A tryptophan sits on a loop of the target, a RanBD1 domain-containing protein from Wallemia, with a histidine beside it and a set of strands close by. A helical minibinder of 70 residues is modelled against this surface. All structures and binding effects described here are computed predictions, and none is an experimental finding.

Target sequence: MVMKEMENVTKLHMQSKNGGWELYEGSSTKEAQEPLYIAEKGDSDDDNCCIKFTDRSSTVIARSSMPKMLAKRDSHITLFLGTENYTLNKQAWWKTQRNFTSCDGIDCSVIRVVRGFLQIVNSLNNHVLATFTYSHWSKKKLGVIRLYSAENLSDADKVLFTLVLSIMAKLERQRQLEVVL

Starting binder: SAKETFRELARQAGGDLAKIRAAKAEFERLYGPMSPGEASSFFDLAQAFADNNPLKIEALLEEYDEMMNN

The two are predicted to dock like this:
């Protein structure tokens, strides 16, 4: 069930690049374009991995910080965006769901529904705000982020949800490639 | 059309692996062998129908259009 009259969907596609990733407008790799955002590894310490996000103007718009041992009970992911931070709080060590409050104050959950399909939902009504779908056809394209603007998302939340989904998609990809430690 | 057959065979398979394999074989009888990406997408589409996940179904069919219809 997809409501055609609500298909004001913003699409971005995610590609792997040099140990990080890039986010492009649209869902297709067939058109030449510059990345909207570039995610690169930042300076890590003994306990934390850091990702730096830059826009087309080479301005650092965000940073994320996460423990290297994300399987630990109290693991969290922090995203610093603008002057604010957003903590993706794990509900339990065995669950993939993480909760956060959006820029506009929406109570959100980012959920791995199945392998290769992620959602951000409004936790109060379960409305889907954004999704990530893994690409089946391309070695380079990891997948497509969809933002459902029919939910009246602000520009700030569109950026936040894009970055959150890209982080979670990358983490799921890394788990799929890693042999059990 | 090939897309409509792809969709309907995946839908009818009902999430049963044996039925998905049979549906894939029927598609391949009509339209030729699936590529690895096409086969992966077909299995995932059948599972998405079985899970009643309309957003994933739409995403998979959009990817089919992008990759098969140039």
């Amino acid at each position: 069930m997809v409501m055609k009259e609500m298909e004001n969907v913003t699409k971005l596609h995610m590609q792997s690049k040099n140990g990080g990733w890039e986010l492009y407008e649209g869902s297709s790799t067939k058109e030449a374009q510059e990345p909207l955002y570039i995610a690169e590894k930042g300076d890590s310490d003994d306990d934390n991995c850091c990702i730096k996000f830059t826009d087309r103007s080479s301005t650092v718009i965000a940073r994320s910080s996460m423990p290297k041992m994300l399987a630990k009970r109290d693991s969290h992911i922090t995203l610093f965006l603008g002057t604010e931070n957003y903590t993706l709080n794990k509900q339990a060590w065995w669950k993939t769901q993480r909760n956060f409050t959006s820029c506009d104050g929406i109570d959100c959950s980012v959920i791995r529904v199945v392998r290769g399909f992620l959602q951000i939902v409004n936790s109060l009504n379960n409305h889907v705000l954004a999704t990530f779908t893994y690409s089946h056809w391309s070695k380079k394209k990891l997948g497509v982020i969809r933002l459902y603007s029919a939910e009246n998302l602000s520009d700030a939340d569109k950026v936040l949800f894009t970055l959150v989904l890209s982080i979670m998609a990358k983490l799921e990809r890394q788990r799929q490639l890693e042999v059990v430690l | 059309s090939a897309k409509e057959t792809f969709r309907e065979l995946a839908r009818q398979a009902g999430g049963d692996l044996a039925k998905i394999r049979a549906a894939k074989a029927e598609f391949e009888r009509l339209y030729g062998p699936m590529s690895p990406g096409e086969a992966s997408s077909f299995f995932d589409l059948a599972q998405a129908f079985a899970d009643n996940n309309p957003l994933k179904i739409e995403a998979l069919l959009e990817e089919y259009d992008e990759m098969m219809n140039n």

The loop residues are the target's Trp137 and His136. The binder meets them with its third and fourth helices, and the fourth also crosses the target's strands. Each variant is compared with the parent, the best design up to that point. Mutations always refer to the binder.

Against the starting parent, p.Ser40Gln/p.Glu63Thr/p.Asn70Gln is predicted to bind far more weakly. No reliable pose emerges. In the parent, binder Ser40 hydrogen-bonds to target His136, binder Glu63 to target Ser135, Trp137 and the His136 backbone, and binder Asn70 only grazes target Lys30. Threonine is probably too short to replace the glutamate, though any of the mutations could contribute.

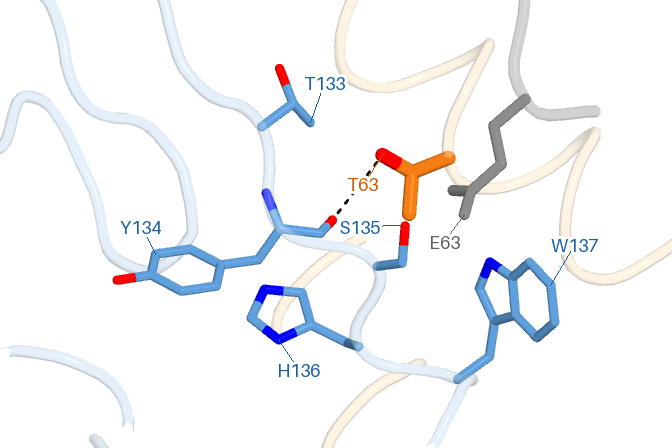
p.Glu63Thr near target Ser135, His136 and Trp137, with the old side chain gray, the new one orange and target residues blue. Only one of the repeated predictions is pictured each time, with dashes for its possible hydrogen bonds; only those that persist from model to model count as bonds in the text.

For p.Glu63Asp/p.Met67Leu, the computed consequence for complex formation is a large loss. The binder has no dependable placement. Aspartate keeps the charge of Glu63 but is a methylene shorter, so reach may matter as well as charge. Leucine also replaces a methionine that lies against target Trp137, and the two effects cannot be separated.

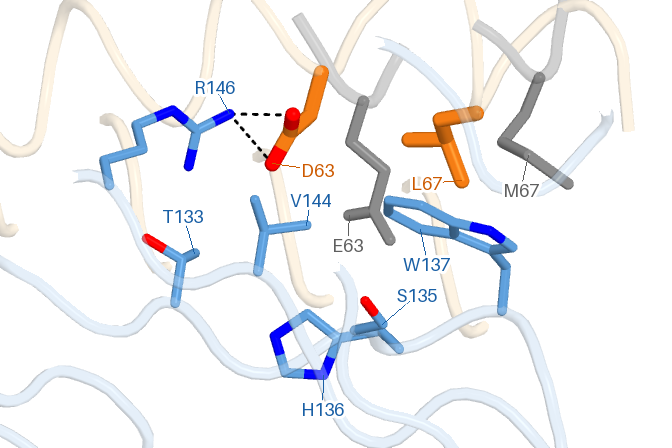
p.Glu63Asp/p.Met67Leu with target Ser135, His136, Trp137 and Arg146.

Provided p.Met67Glu is present, the binder's hold on the target is expected to tighten. This variant becomes the parent. Glutamate rests against target Trp137 as methionine does, so the contacts alone do not explain the gain. Its carboxylate may suit the nearby target Lys30 and Lys141, although it forms no salt bridge in the model.

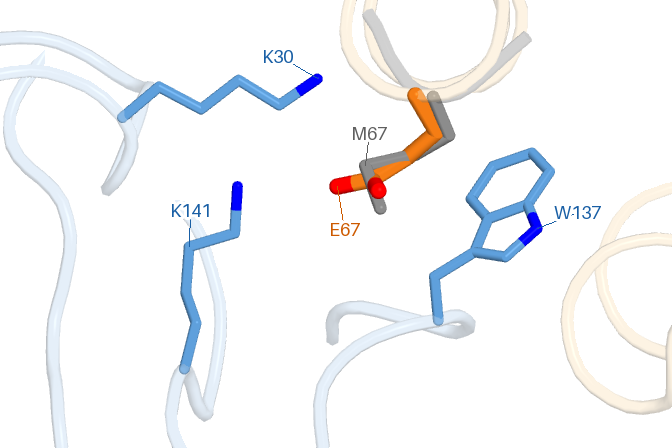
p.Met67Glu with target Trp137, Lys30 and Lys141.

With p.Leu55Tyr/p.Leu60His/p.Glu63Ile, modelled binding drops steeply. The pose becomes uncertain. In the parent, binder Leu55 sits against target Val128 and Tyr148, while binder Leu60 just brushes target His136. Tyrosine may crowd the first site, and isoleucine has no polar group to supply the hydrogen bond that Glu63 makes to the target's His136 backbone.

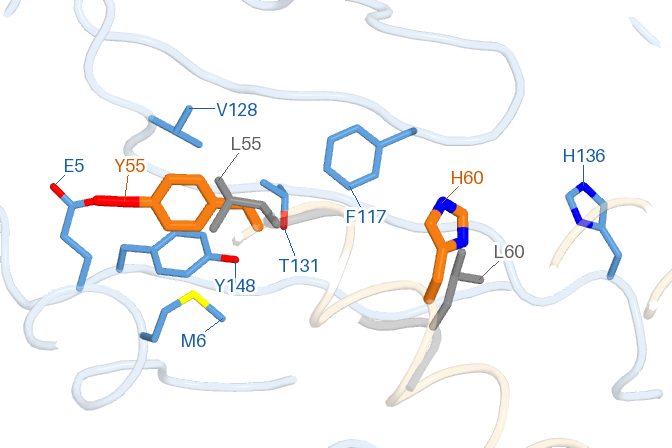
p.Leu55Tyr/p.Leu60His with target Val128, Tyr148 and His136.

At first pass, p.Ser41Glu/p.Glu63Leu seems to hurt predicted binding badly. No convincing complex forms. The small binder Ser41, which lies against target His136 and Trp137, becomes larger and charged, while position 63 loses its carboxylate. Either change could disturb the fit around the loop.

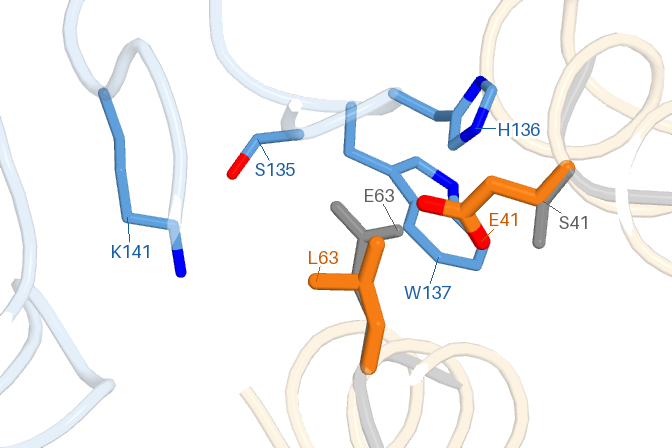
p.Ser41Glu/p.Glu63Leu laid onto the parent's pose, beside target Ser135, His136 and Trp137.

The p.Glu58Gly/p.Glu66Arg variant is predicted to leave the binder much less able to bind. Its position on the target is unresolved. In the parent, binder Glu58 touches target Met6, and binder Glu66 hydrogen-bonds to target Ser28 and, through backbone, to Lys30. Glycine may loosen the fourth helix, and arginine brings positive charge toward target Lys30, Lys141 and Arg146.

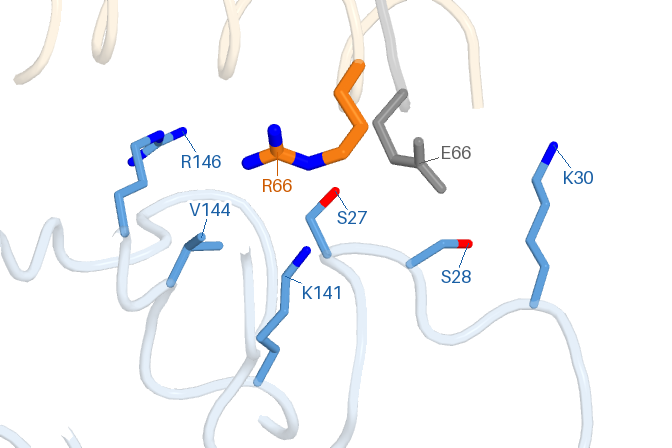
p.Glu66Arg with target Ser28, Lys30, Lys141 and Arg146.

Relative to the parent, p.Glu38Tyr/p.Ala59Pro/p.Glu63Ala is far weaker in the prediction. No trustworthy pose is found. The replaced residues lie against target Trp137, Thr133 and the Ser135 to Trp137 stretch, respectively. Proline tends to break a helix and alanine cannot hydrogen-bond through its side chain, so little can be inferred about the tyrosine.

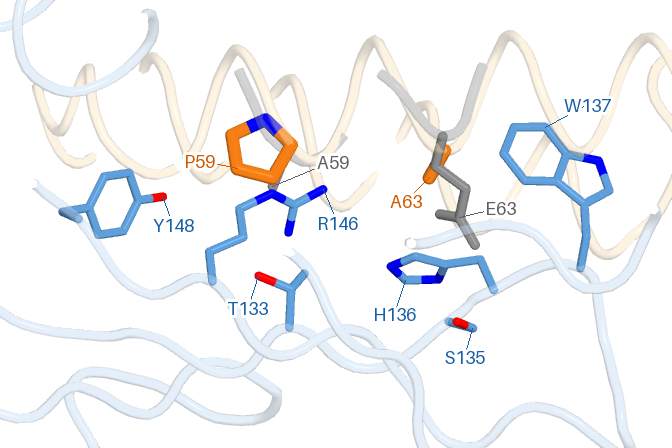
p.Ala59Pro/p.Glu63Ala laid onto the parent's pose, beside target Thr133, Ser135, His136 and Trp137.

For p.Lys56Ile, the modelled effect on complex formation is essentially nil. The parent is retained. Lysine lies across target Val114 and Phe117, whereas isoleucine reaches only Phe117. Binder Glu63 gains a hydrogen bond to target His136, binder Ser40 leaves that residue, and binder Glu66 loses its backbone bond to target Lys30. A positive charge at position 56 appears dispensable.

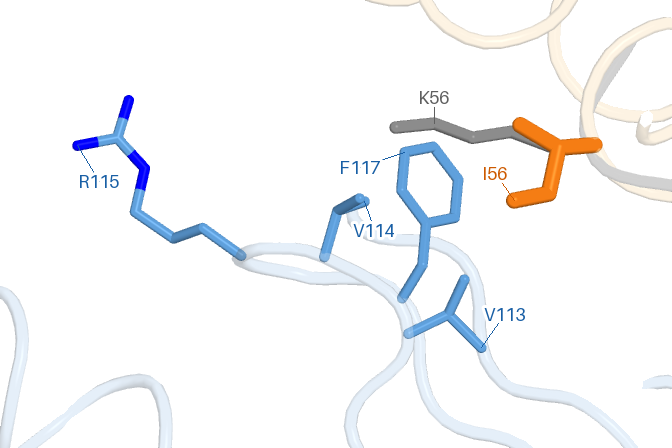
p.Lys56Ile with target Val114 and Phe117.

When p.Gly37Ser/p.Ala59Val is present, the binder's hold is expected to loosen greatly. Yet contacts are added: binder Ser37 meets target Trp137 and hydrogen-bonds to the His136 backbone, and binder Val59 touches target Arg146 as well as Thr133. Binder Leu55 reaches target Phe117, and binder Glu66 trades its bond to target Lys30 for a salt bridge with Lys11. These contacts do not explain the loss, though branched valine may fit poorly in the helix.

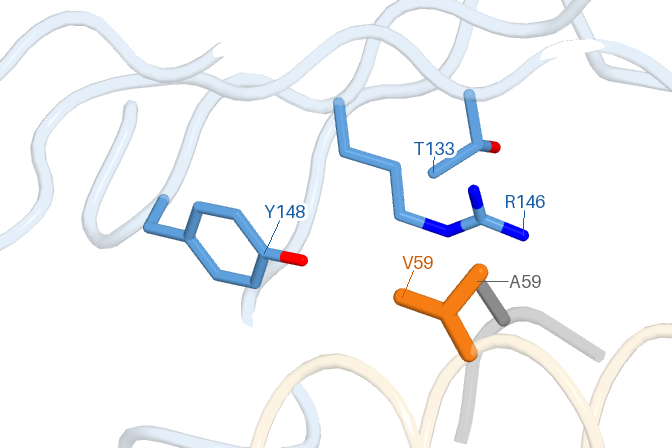
p.Ala59Val with target Thr133, Arg146 and Tyr148.

With p.Ala59Asp/p.Glu66His/p.Glu67Ser, binding falls sharply according to the model. No pose can be assigned with confidence. Aspartate may be costly to bury where alanine meets target Thr133. The other mutations remove the glutamates facing target Ser28 and Trp137, near the target's lysines, so the cause may be shared.

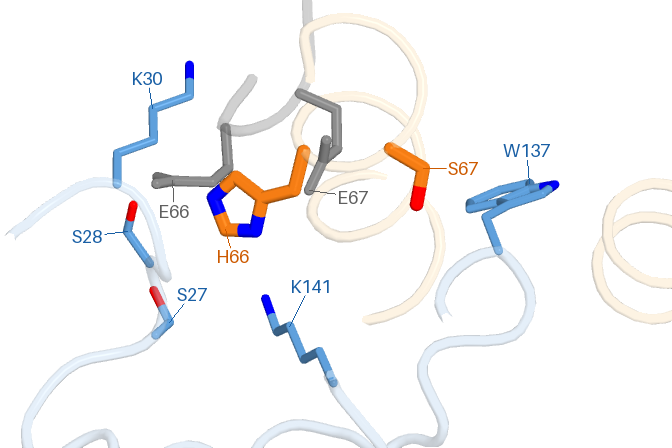
p.Glu66His/p.Glu67Ser with target Ser28, Lys30, Trp137 and Lys141.

On inspection, p.Ser41Thr appears to harm predicted binding. Threonine hydrogen-bonds to target Trp137 but gives up serine's packing against that residue and His136. Binder Ser40 and Glu63 also lose hydrogen bonds to target His136 and its backbone, respectively. Branching so close to the helix backbone may unsettle the neighbouring contacts.

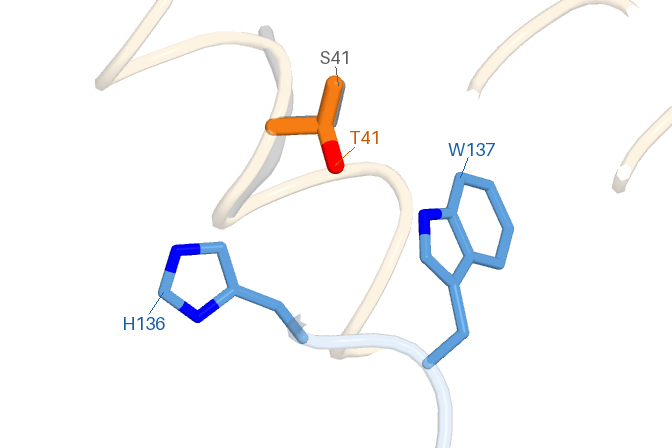
p.Ser41Thr with target His136 and Trp137.

The p.Glu62Gln/p.Glu67Lys variant is expected to be less able to bind the target. Binder Glu62 forms salt bridges with target Lys11 and Arg146, which glutamine reduces to hydrogen bonds. Binder Lys67 still lies on target Trp137, while binder Glu66 loses its backbone bond to target Lys30. Both mutations make the binder more positive beside basic target residues, a plausible common cause.

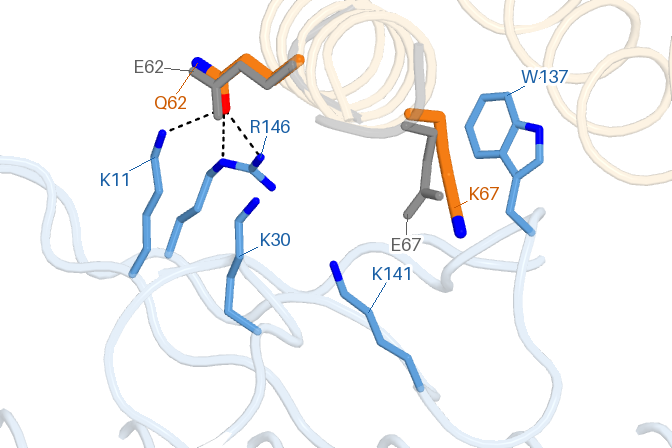
p.Glu62Gln/p.Glu67Lys with target Lys11, Arg146, Trp137 and Lys141.

Compared with the parent, p.Gly37Ala/p.Lys56Arg is predicted to bind far more strongly. Both mutations are carried forward. Binder Ala37 rests on target Trp137, which glycine scarcely touches, and may also steady the third helix. Binder Arg56 keeps target Phe117 but loses Val114, and binder Glu63 gains a bond to target His136 as Ser40 withdraws. Similar shifts accompany the neutral p.Lys56Ile, which points toward the alanine without isolating its effect.

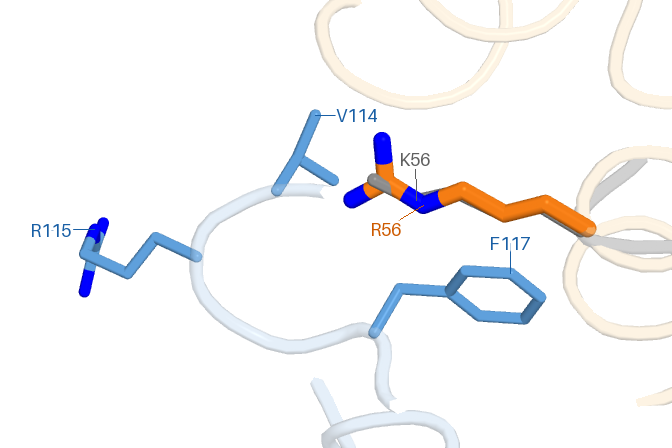
p.Lys56Arg with target Val114, Arg115 and Phe117.

For p.Glu38Met/p.Pro54Glu/p.Arg56Tyr, the computed result is a gain in complex formation. This becomes the parent. Binder Tyr56 spans target Val114, Phe117 and Thr133, where arginine meets only Phe117, and a broad ring plausibly suits this largely nonpolar patch. Binder Met38 keeps the contact with target Trp137, and binder Asp44 no longer packs against target His136. Binder position 54 has no lasting target contact either way, though removing proline may help the helix. The credit cannot be divided.

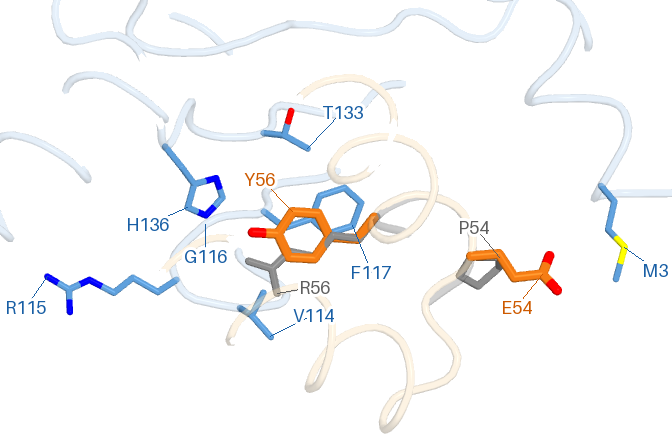
p.Pro54Glu/p.Arg56Tyr with target Val114, Phe117 and Thr133.

Given p.Tyr56Leu/p.Asn69Asp, the binder's modelled hold loosens. Leucine retains target Phe117 but loses Val114 and Thr133. At the binder's tail, Asp69 grazes target Lys30 and Asn70 gains a hydrogen bond to it. The reduced coverage at position 56 is the likelier cause.

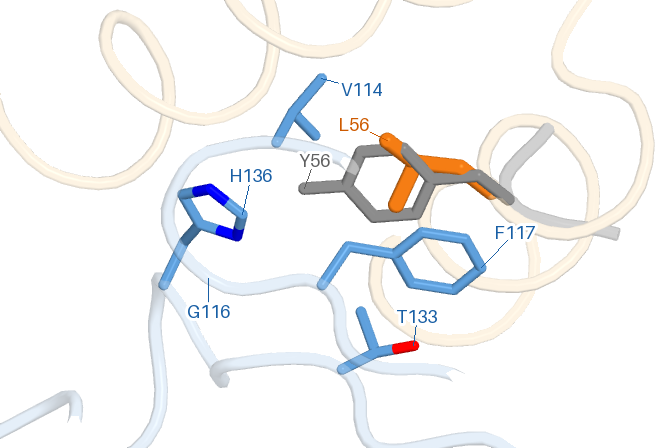
p.Tyr56Leu with target Val114, Phe117 and Thr133.

With p.Ala37Leu, computed binding drops steeply. Leucine touches target His136 as well as Trp137 and adds a backbone hydrogen bond to Trp137, while binder Asp44 regains its packing against His136. The added contacts do not account for the result. The bulkier side chain may strain the way the helix sits against the loop.

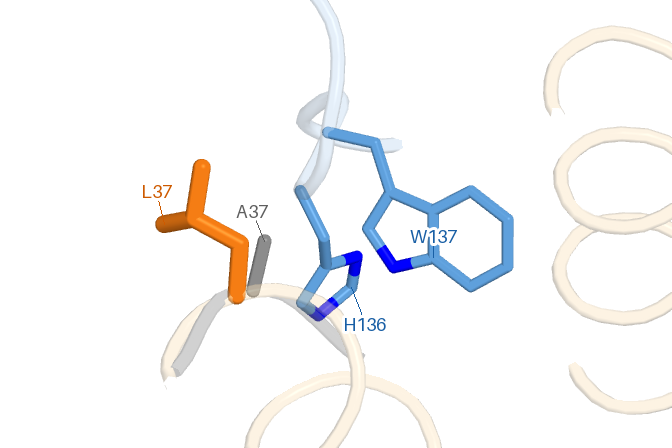
p.Ala37Leu with target His136 and Trp137.

On first reading, p.Ser41Leu/p.Asp51Asn/p.Asn69Asp looks neutral for predicted binding. The parent stays. Leucine lies against target His136 and Trp137 just as serine does, binder position 51 still only skims target Val114, and position 69 makes no steady contact. Size alone therefore seems not to be the difficulty with threonine at position 41.

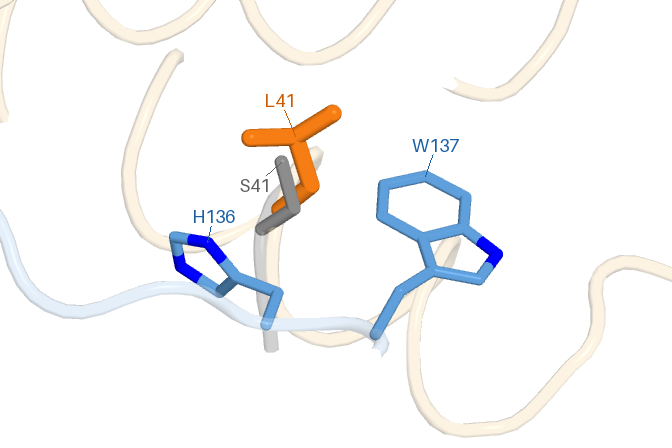
p.Ser41Leu with target His136 and Trp137.

The p.Glu63Lys variant is predicted to be far less able to bind the target. No credible pose remains. In the parent, binder Glu63 fits against target Ser135, His136 and Trp137, hydrogen-bonding to the latter two and to the His136 backbone. Lysine reverses the charge and cannot accept hydrogen bonds. This lone mutation supports the inference that losing Glu63 also contributes to the earlier losses involving this position.

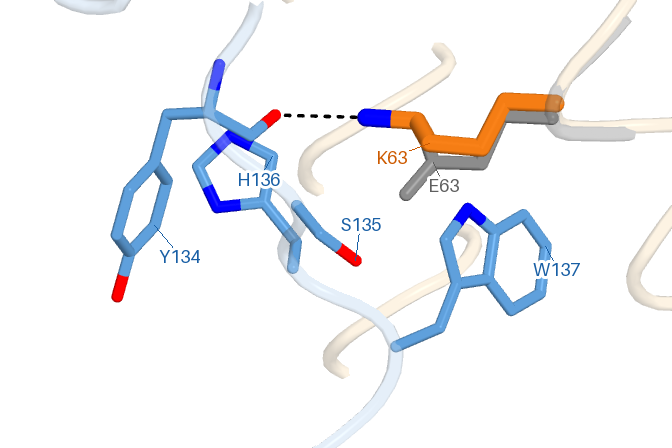
p.Glu63Lys with target Ser135, His136 and Trp137.

The best design overall differs from the start by p.Gly37Ala/p.Glu38Met/p.Pro54Glu/p.Lys56Tyr/p.Met67Glu. It is predicted to bind far better than the starting binder, and its interface is modelled with confidence.

Final binder: SAKETFRELARQAGGDLAKIRAAKAEFERLYGPMSPAMASSFFDLAQAFADNNELYIEALLEEYDEEMNN

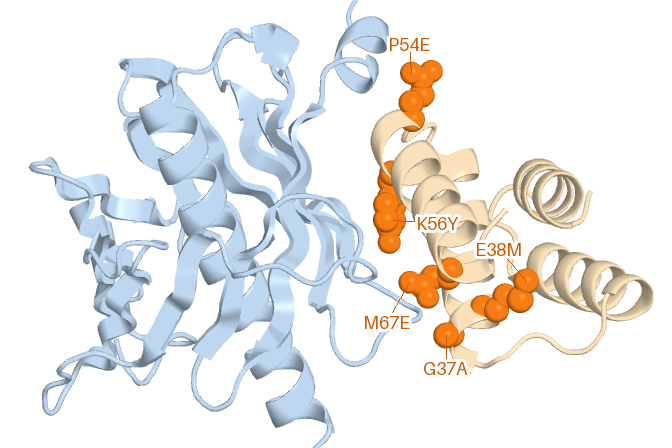
The final complex, with the target pale blue, the binder pale orange and the side chains that differ from the start as orange spheres.

The predictions favor a binder that surrounds the target's His136 and Trp137. Glutamate at binder position 63 is central, since every variant replacing it loses a reliable pose. Binder Ala37, Met38, Ser41, Glu67 and Met68 enclose target Trp137, and binder Asp44 hydrogen-bonds to target His136. Alanine is favored at position 37 and glutamate at 67, while 41 appears to accept serine or leucine.

Along the target's strands, the predictions favor a broad aromatic side chain at binder position 56, covering target Val114, Phe117 and Thr133. They also favor keeping binder Leu55 against target Met6, Val128 and Tyr148, and the small binder Ala59 against Thr133. Acidic residues suit the target's basic side, where binder Glu62 pairs with target Lys11 and Arg146, and binder Glu66 with target Lys141. Several of these preferences rest on combined mutations and are less certain.

The predictions disfavor replacing binder Glu63, adding bulk at position 37 and placing threonine at 41. More tentatively, they disfavor replacing Ala59, putting glycine or proline within the fourth helix, and removing negative charge at 62, 66 or 67. Extra contacts alone do not signal better predicted binding to this target.